# Fitting a nanobody to a TfoX N-terminal domain

How does a binder cover a surface that is both greasy and charged? This site on a bacterial TfoX N-terminal domain-containing protein mixes methionines and aromatic rings with lysine and arginine. Nonpolar groups benefit from burial, whereas charges resist losing their water unless they find a partner.

Target sequence: MPYNKEIEDRIDALIRTWPNIDKKKMFGGICYLINGNMCFGIWKDYLIVRASVETTGKKLQEKHVKPFDITGKPMKGWFMVEQEGWRTPEDLGVWLTIGKDFALTLPEK

Starting nanobody: QVQLVESGGGLVQAGGSLRLSCAASGFTSPPLFSYWYRQAPGKEREWVAAIDDSSTSIEYADSVKGRFTISRDNAKNTVYLQMNSLKPEDTAVYYCYVLSEGEYWGQGTQVTVSA

Predicted structure:
Amino acid sequence: MPYNKEIEDRIDALIRTWPNIDKKKMFGGICYLINGNMCFGIWKDYLIVRASVETTGKKLQEKHVKPFDITGKPMKGWFMVEQEGWRTPEDLGVWLTIGKDFALTLPEK
Amino acid sequence: QVQLVESGGGLVQAGGSLRLSCAASGFTSPPLFSYWYRQAPGKEREWVAAIDDSSTSIEYADSVKGRFTISRDNAKNTVYLQMNSLKPEDTAVYYCYVLSEGEYWGQGTQVTVSA
């Protein structure tokens, strides 16, 4: 099941100069990792973002933010954003930075 | 090749404890998400617990919360389910499920809780 390649192209353009970032195909989508820890990714037409449990709870109250429930059960600390939530490069960049900042708090792998 | 092997199932009296293990091999990095599911005879398979690769996101089904604990040892590529205060209703085949580069299921291990 393909994921939306346009999202990948947009992400890659914004993070071109970011150090220590890797990309892997995972769960039918693409995962971006900083120091071996996933920070954000793409599944279908959704942007997946990793954050603290506290940040995730706040963001889930925003328009276009949905629980990350790929198996039918939400995971605290993980959420999805519909494309309407990141139409501009500036909006997309905000979401990517949230995931990056959280992943940098985790032990390097 | 990727392989998941469950162990630790068996017969136990109500109120007892068991620890299940799910040993993973063939992955290039620790699985991103690991889960326990169970299926009792005549029922649909149901989710029990979940843990992410850093153990910062841990979730339980309401029916087991407070009695079961999921954990992982990344050095051994193993996920555990500590089951305490077992009830006859916990009788089921327990399956390890991993979501990583793909979806992977173990073969299951039988847990039987006698009254």
């Amino acid at each position: 099941m393909p994921y939306n390649k346009e999202i990948e192209d947009r992400i890659d353009a914004l993070i071109r100069t970011w150090p220590n970032i890797d990309k892997k195909k995972m769960f039918g989508g693409i995962c971006y990792l900083i120091n071996g820890n996933m920070c954000f990714g793409i599944w279908k037409d959704y942007l997946i973002v990793r954050a603290s449990v506290e940040t995730t709870g706040k963001k889930l109250q925003e328009k276009h933010v949905k629980p990350f429930d790929i198996t039918g059960k939400p995971m605290k600390g993980w959420f999805m954003v519909e494309q309407e939530g990141w139409r501009t490069p500036e909006d997309l960049g905000v979401w990517l930075t949230i995931g990056k900042d959280f992943a940098l708090t985790l032990p390097e792998k | 090749q990727v392989q998941l092997v469950e162990s630790g199932g068996g017969l136990v009296q109500a109120g007892g404890s068991l620890r299940l293990s799910c040993a993973a091999s063939g992955f290039t990095s620790p699985p991103l998400f690991s889960y326990w599911y169970r299926q009792a005879p005549g029922k649909e398979r149901e989710w029990v617990a979940a843990i992410d690769d850093s153990s910062t996101s841990i979730e339980y089904a309401d029916s087991v919360k407070g009695r079961f604990t999921i954990s992982r040892d990344n050095a051994k590529n193993t996920v555990y389910l500590q089951m305490n205060s077992l009830k006859p209703e916990d009788t089921a085949v327990y399956y390890c499920y991993v979501l990583s580069e793909g979806e992977y299921w173990g073969q299951g291990t039988q847990v039987t809780v006698s009254a």

All structures here are computed, and the effect of each sequence change is inferred from those models rather than measured. Numbering runs sequentially along each chain and follows no antibody scheme. Target residues are always marked as such; all others belong to the nanobody, whose binding loops are CDR1, CDR2 and CDR3. Each mutant is made from, and compared with, the best design so far, called the reference.

## The loops around target Arg50, Trp78 and Phe27

Problem: Is predicted binding lower or higher after p.Ser29Phe, p.Asp52Glu and p.Ser55Gly?

Solution: Far lower. In the reference, Ser29 hydrogen-bonds to target Lys24, Asp52 forms a salt bridge with target Arg50 and a hydrogen bond with target Trp78, and Ser55 has no stable partner. The mutant cannot be placed reliably. A longer acid at 52 may fit poorly, but any of the swaps could be responsible.

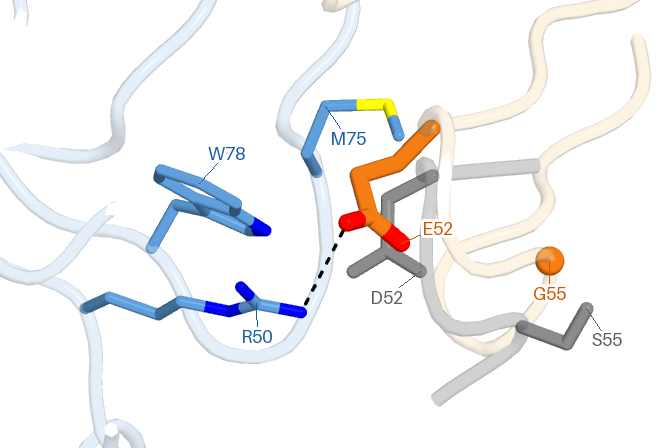
Swaps p.Asp52Glu and p.Ser55Gly, with old side chains gray, new ones orange, and target Arg50, Met75 and Trp78 blue. Only one of the repeated predictions is pictured each time, with dashes for its possible hydrogen bonds; the text goes by what most predictions agree on, which may be fewer bonds.

Problem: What is the predicted effect of p.Leu32Ile, p.Asp52Asn and p.Gly102Asp on binding?

Solution: Strongly negative, with no trustworthy pose. Leu32 normally nestles among target Met26, Phe27, Met38 and Trp78, while Gly102 grazes target Phe27. Isoleucine branches closer to the backbone than leucine, and asparagine lacks the charge for a salt bridge, so both are plausible causes.

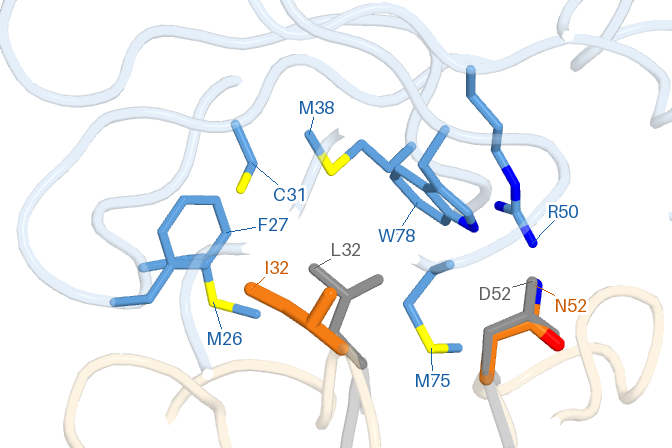
Swaps p.Leu32Ile and p.Asp52Asn, overlaid on the reference pose near target Met26, Arg50 and Trp78.

Problem: Would you kindly say whether p.Thr28Ser is predicted to bind more tightly or more loosely?

Solution: Neither; it does about as well, and the reference stays. Both small hydroxyl side chains only brush target Lys24, so threonine's extra methyl appears to matter little.

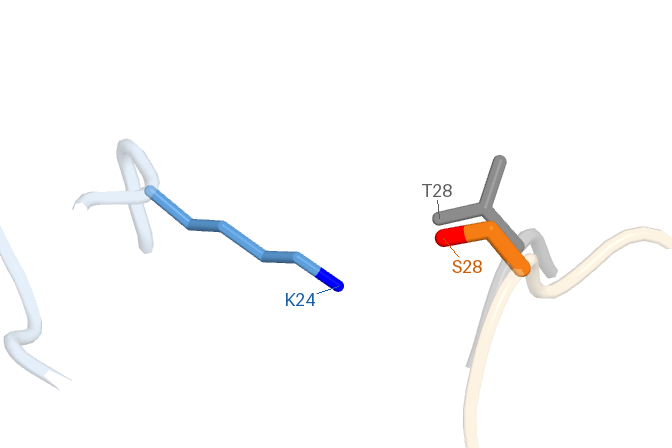
Swap p.Thr28Ser beside target Lys24.

Problem: Should p.Glu101Ile be avoided?

Solution: Yes, predicted binding drops sharply, leaving the pose uncertain. Glu101 only skims target Lys25, Met26 and Phe27, so its contacts do not explain so large a loss. Its charge may suit the lysine-rich surroundings, or isoleucine may distort CDR3.

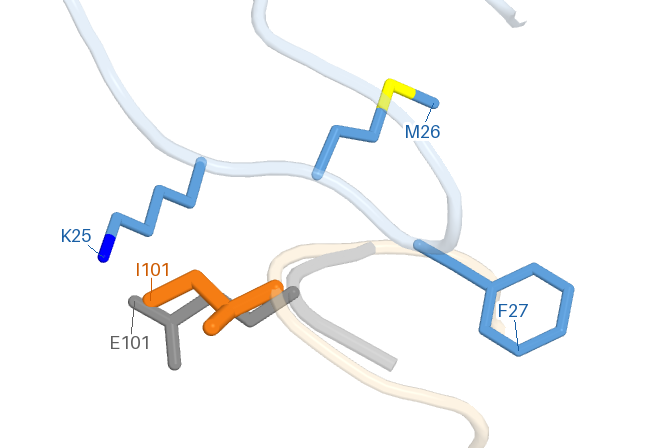
Swap p.Glu101Ile with target Lys25, Met26 and Phe27.

Problem: Is modelled binding lower or higher after p.Ser54Asp?

Solution: Much lower, and no convincing complex emerges. Ser54 hydrogen-bonds to target Arg50 and rests against target Leu106. An acid near arginine sounds attractive, but here it may crowd the charges of Asp52 and Asp53 while facing a nonpolar leucine.

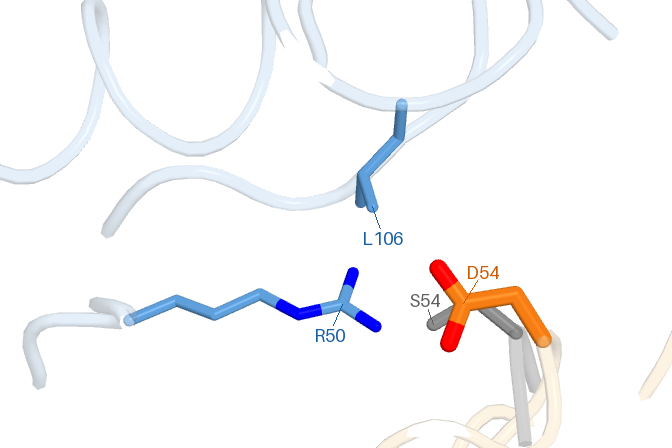
Swap p.Ser54Asp, overlaid on the reference pose near target Arg50 and Leu106.

Problem: What effect are p.Leu32Val, p.Ser57Leu and p.Glu59Arg expected to have on binding?

Solution: A very negative one, without a dependable pose. Ser57 and Glu59 both hydrogen-bond to the backbone of target Lys76 in the reference. Leucine has no hydroxyl, arginine brings positive charge toward that lysine, and valine shortens the nonpolar reach of position 32. Their effects cannot be separated.

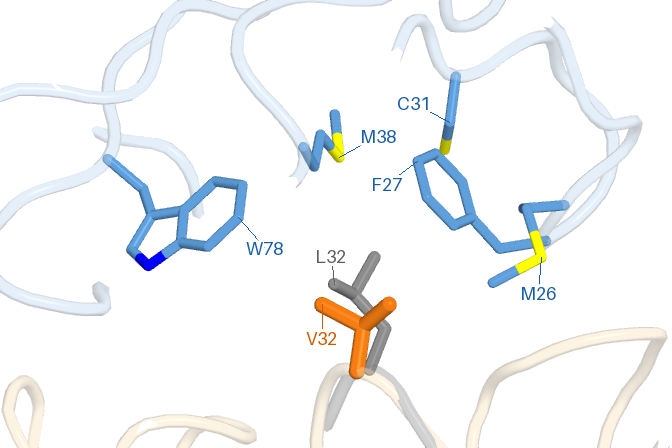
Swap p.Leu32Val, overlaid on the reference pose among target Met26, Phe27, Met38 and Trp78.

Problem: Could you tell me whether p.Ser54Ala is predicted to bind more tightly or more loosely?

Solution: More tightly, and this mutant becomes the reference. Alanine gives up the hydrogen bond to target Arg50 but still meets target Leu106; elsewhere, Glu59 leaves target Met75. Taken with the aspartate result, this suggests that position 54 prefers a small nonpolar group, which is easier to strip of water.

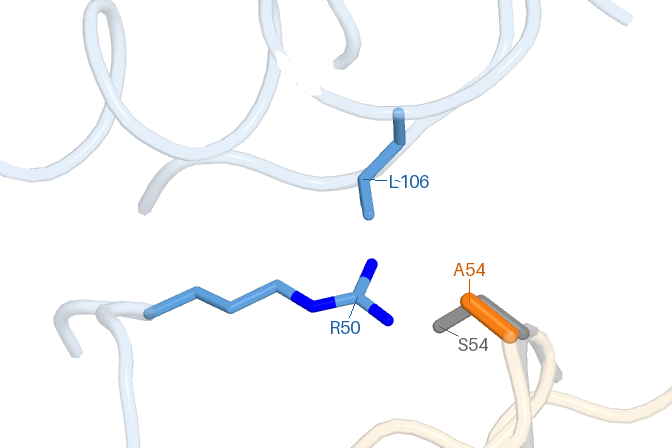
Swap p.Ser54Ala with target Arg50 and Leu106.

## The target loop from Phe68 to Lys76 and its surroundings

Problem: Should p.Tyr35Lys be avoided?

Solution: Yes, predicted binding falls. Lysine, like tyrosine, touches and hydrogen-bonds to target Thr71. However, Leu32 loses target Trp78 and Leu99 loses target Ile70, suggesting that the rigid ring supports neighbouring packing better than a flexible chain does.

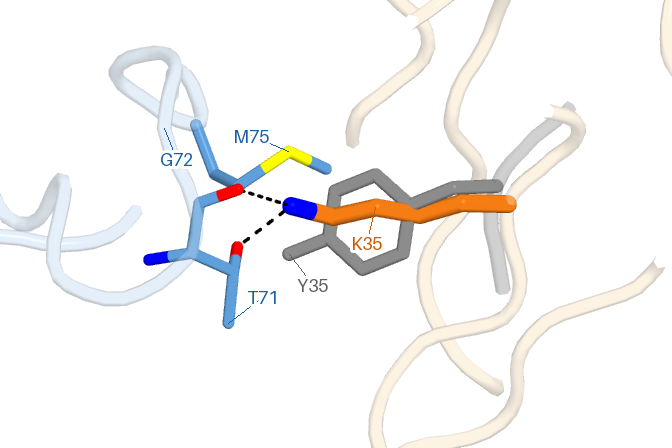
Swap p.Tyr35Lys with target Thr71, Gly72 and Met75.

Problem: Is computed binding lower or higher after p.Leu32Phe, p.Phe33Val and p.Ser57Tyr?

Solution: Far lower. Phe33 spans target Phe68, Met75 and Trp78, whereas valine reaches only the methionine. Phe32 picks up target Phe68 and Met75 but leaves target Phe27, and Tyr57 trades the hydrogen bond to target Lys76 for packing. New hydrogen bonds appear elsewhere, yet Ala50, Asp52 and Ala54 lose packing. The new rings apparently do not make up for what is lost.

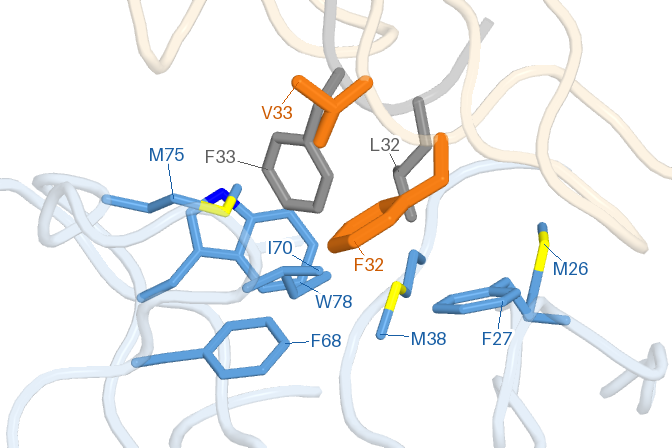
Swaps p.Leu32Phe and p.Phe33Val among target Phe27, Phe68, Met75 and Trp78.

Problem: In brief, what is the predicted effect of p.Leu32Phe, p.Asp53Gln and p.Glu59Asp on binding?

Solution: Strongly negative; the complex has no reliable arrangement. Neutral glutamine cannot reproduce the salt bridges from Asp53 to target Arg50 and Lys109. That is a plausible cause, although the bulkier residue 32 and the shorter acid beside target Lys76 arrive with it.

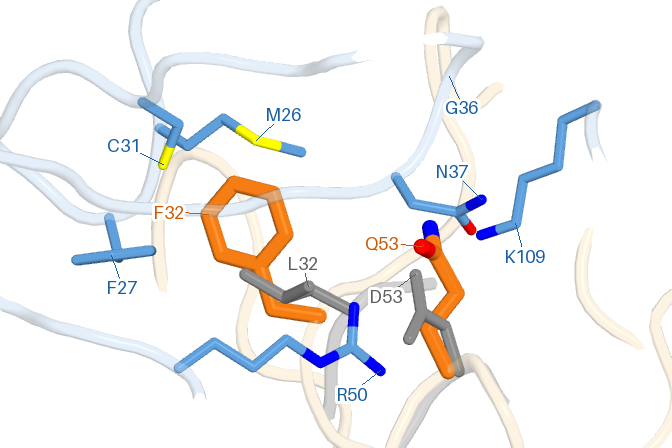
Swaps p.Leu32Phe and p.Asp53Gln, overlaid on the reference pose near target Met26, Phe27, Arg50 and Lys109.

Problem: Would you say whether p.Thr28Ser, p.Pro30Asp and p.Glu59Asp together give tighter or looser predicted binding?

Solution: Tighter, and all three pass into the new reference. Pro30 has no steady partner, but Asp30 forms a salt bridge with target Lys109. Asp59 replaces a backbone hydrogen bond to target Lys76 with a salt bridge to that residue. Tyr35 and Ser57 gain target Met75 and Glu103 gains target Phe27, while Leu32 loses target Phe27 and Trp78. Ser28 makes no lasting contact and was neutral alone, so the acids are the likelier contributors, though neither is tested singly.

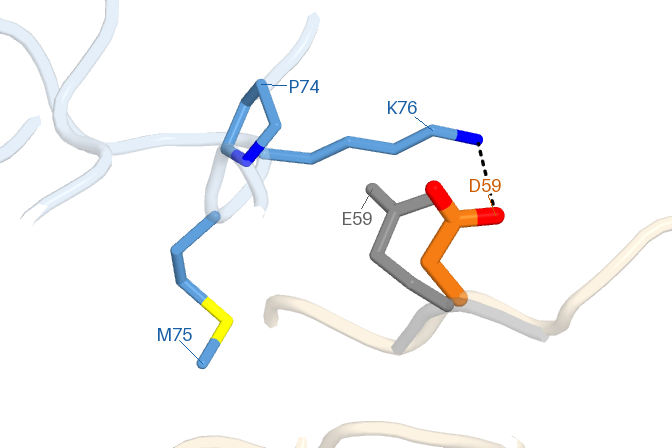
Swap p.Glu59Asp with target Pro74, Met75 and Lys76.

Problem: Should the combination of p.Asp53Trp, p.Ser57Val and p.Leu99Tyr be avoided?

Solution: Yes, expected binding drops steeply, and no credible pose remains. The swaps remove the acid pairing with target Arg50 and Lys109, take away a hydroxyl beside target Lys76, and enlarge a side chain fitted against target Phe27, Ile70 and Thr71. Each could contribute.

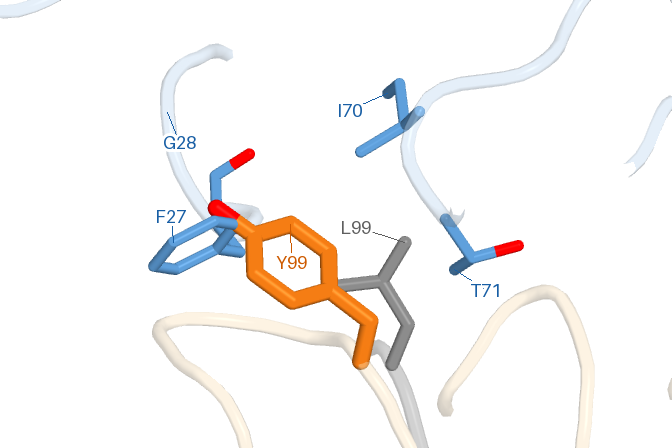
Swap p.Leu99Tyr, overlaid on the reference pose near target Phe27, Ile70 and Thr71.

Problem: On this newer reference, is predicted binding lower or higher after p.Tyr35Lys?

Solution: Lower again. Tyrosine lies against target Thr71 and Met75. Lysine keeps the methionine contact and hydrogen-bonds to target Thr71 and the backbone of target Lys73. Packing shifts elsewhere, with gains at Ser29 and Leu32 and losses at Ser57 and Glu103, and Leu99 once more loses target Ile70. Extra hydrogen bonds seem a poor exchange for the ring.

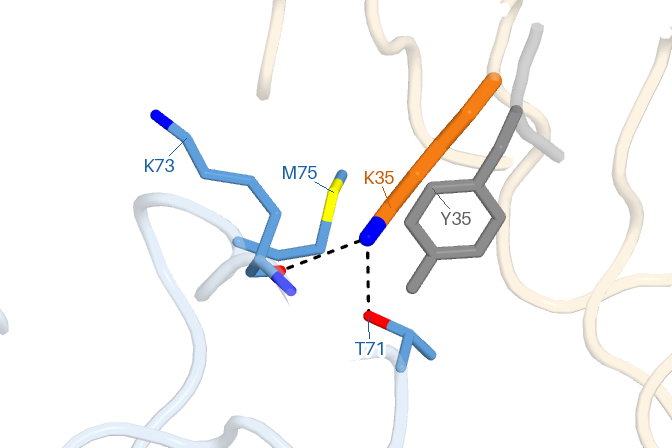
Swap p.Tyr35Lys with target Thr71, Lys73 and Met75.

## CDR2, CDR3 and the rim of the site

Problem: What is the modelled effect of p.Asp53Glu, p.Thr56Ile and p.Glu101Asp on binding?

Solution: Strongly negative. Glu53 keeps the salt bridges to target Arg50 and Lys109, and Ile56 settles onto target Phe102 and Leu106. But Asp101 touches target Lys25 instead of bonding backbone to backbone with target Phe27, Asp30 loses its salt bridge, and Ala54 and Ser57 lose packing. Preserving every charge does not guarantee the same fit.

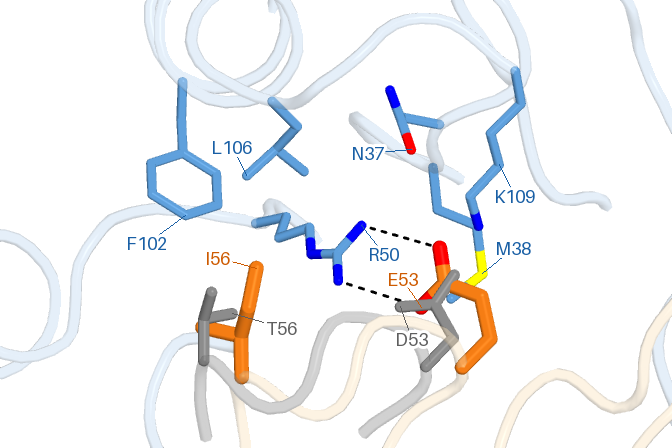
Swaps p.Asp53Glu and p.Thr56Ile with target Arg50, Phe102, Leu106 and Lys109.

Problem: Would you kindly judge whether p.Ala50Lys, p.Asp52Ala and p.Leu99Phe tighten or loosen predicted binding?

Solution: They loosen it greatly, unfortunately, and the placement becomes doubtful. Lysine puts a long, charged chain where Ala50 meets target Met75. Ala52 cannot make aspartate's polar bonds to target Arg50 and Trp78, and Phe99 may crowd target Phe27 and Ile70. No single cause is isolated.

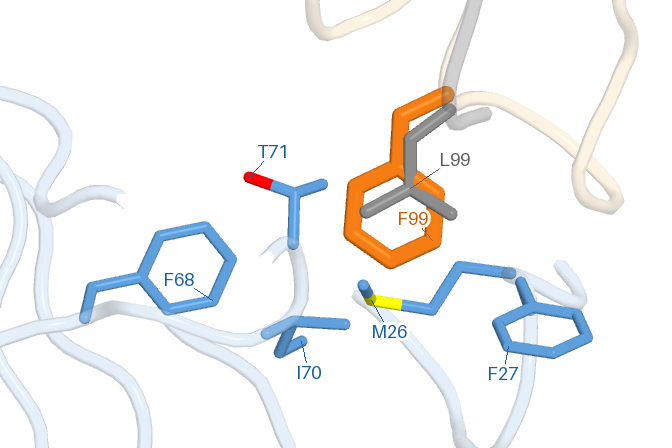
Swap p.Leu99Phe, overlaid on the reference pose near target Phe27, Ile70 and Thr71.

Problem: Should p.Ile58Ser be avoided?

Solution: Yes, computed binding weakens. Either residue only grazes target Lys76, so the effect is probably indirect. Thr56 gains a hydrogen bond to target Arg50, but Ala50 and Ser57 lose target Met75, and Ala54 loses target Leu106. Isoleucine may help hold CDR2 in shape.

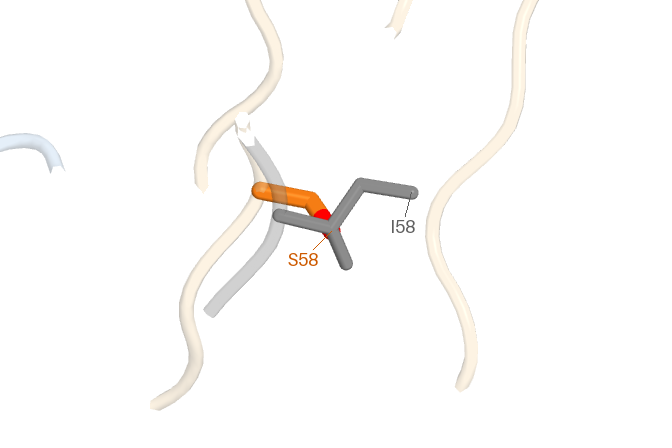
Swap p.Ile58Ser, with no target residue near enough to draw.

Problem: Is predicted binding lower or higher after p.Tyr97His?

Solution: Neither; it is essentially the same, and the reference keeps Tyr97. Histidine makes only slight contact with target Thr71, where tyrosine packs, while Leu32 regains target Trp78. A smaller ring seems tolerable here.

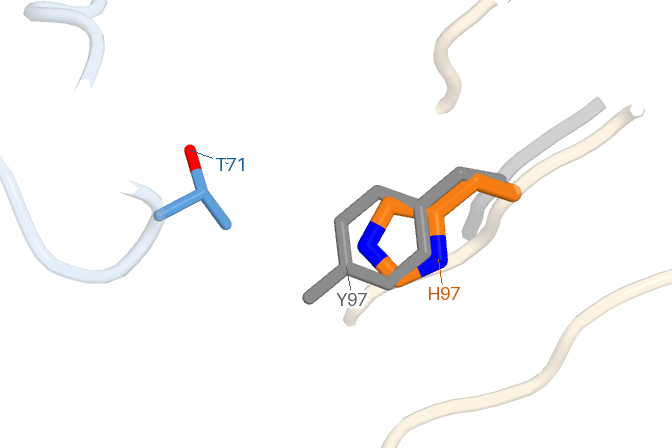
Swap p.Tyr97His beside target Thr71.

Problem: What effect are p.Ser29Thr, p.Asp52Arg and p.Glu101Ile predicted to have on binding?

Solution: A severely negative one, with no well-defined complex. Ser29 only brushes target Lys24 in this reference, so suspicion falls on the other swaps. Arg52 would face the like charge of target Arg50, and p.Glu101Ile, at a residue now backbone-bonded to target Phe27, was already damaging alone.

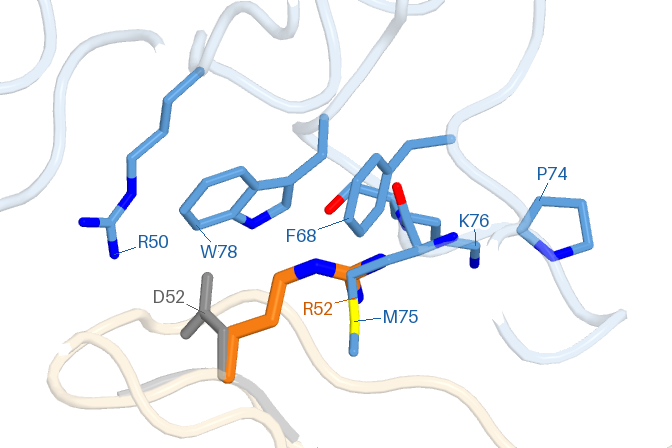
Swap p.Asp52Arg, overlaid on the reference pose near target Arg50, Met75 and Trp78.

Problem: Could you tell me whether p.Thr56Lys, p.Ile58Gln and p.Tyr97Gly give tighter or looser modelled binding?

Solution: Looser. Lys56 leans on target Leu106, and Leu32 and Phe33 gain packing, but Gly97 no longer reaches target Thr71. Tyr35 and Ser57 also lose target Met75, and Asp59 stops packing against target Lys76. The CDR2 losses recall the earlier replacement of Ile58, though the other swaps may share the blame.

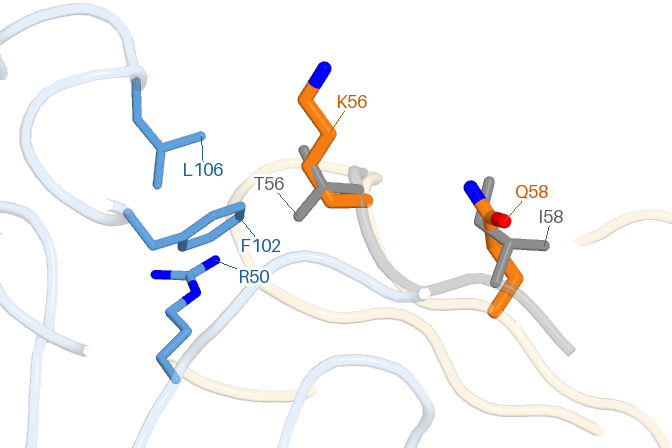
Swaps p.Thr56Lys and p.Ile58Gln with target Arg50, Phe102 and Leu106.

## The whole interface

The best design carries p.Thr28Ser, p.Pro30Asp, p.Ser54Ala and p.Glu59Asp. It is predicted to bind better than the starting nanobody, and its interface is modelled with moderate confidence.

Final sequence: QVQLVESGGGLVQAGGSLRLSCAASGFSSDPLFSYWYRQAPGKEREWVAAIDDASTSIDYADSVKGRFTISRDNAKNTVYLQMNSLKPEDTAVYYCYVLSEGEYWGQGTQVTVSA

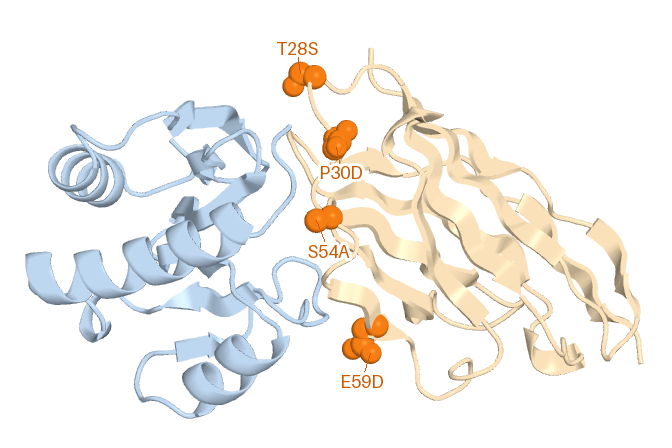
The final complex, with the target pale blue, the nanobody pale orange, and side chains that differ from the start as orange spheres.

The predictions favor a nonpolar centre bordered by well-placed acids. Phe33 covers target Phe68, Met75 and Trp78, supported by Leu32 on target Met38, Ala50 on target Met75, Tyr35 on target Thr71 and Met75, and framework Trp47 on target Lys73. Leu99 fits against target Phe27, Ile70 and Thr71, while the backbones of Ser100 and Glu101 bond to that of target Phe27. Among the acids, Asp52 and Asp53 pair with target Arg50, Asp30 and Asp53 with target Lys109, and Asp59 with target Lys76.

Single swaps give the clearest advice. The models prefer a small nonpolar residue at 54 and disfavor an acid there. They also favor an aromatic ring over lysine at 35, a bulky hydrophobe over serine at 58, and glutamate over isoleucine at 101, while tolerating modest changes at 28 and 97. Every mutant that alters Leu32, Phe33, Ala50, Asp52, Asp53, Ser57 or Leu99 fares much worse, though always with other swaps present. The predictions therefore favor keeping the size and charge of those side chains, and avoiding new hydrogen bonds that come at the expense of packing.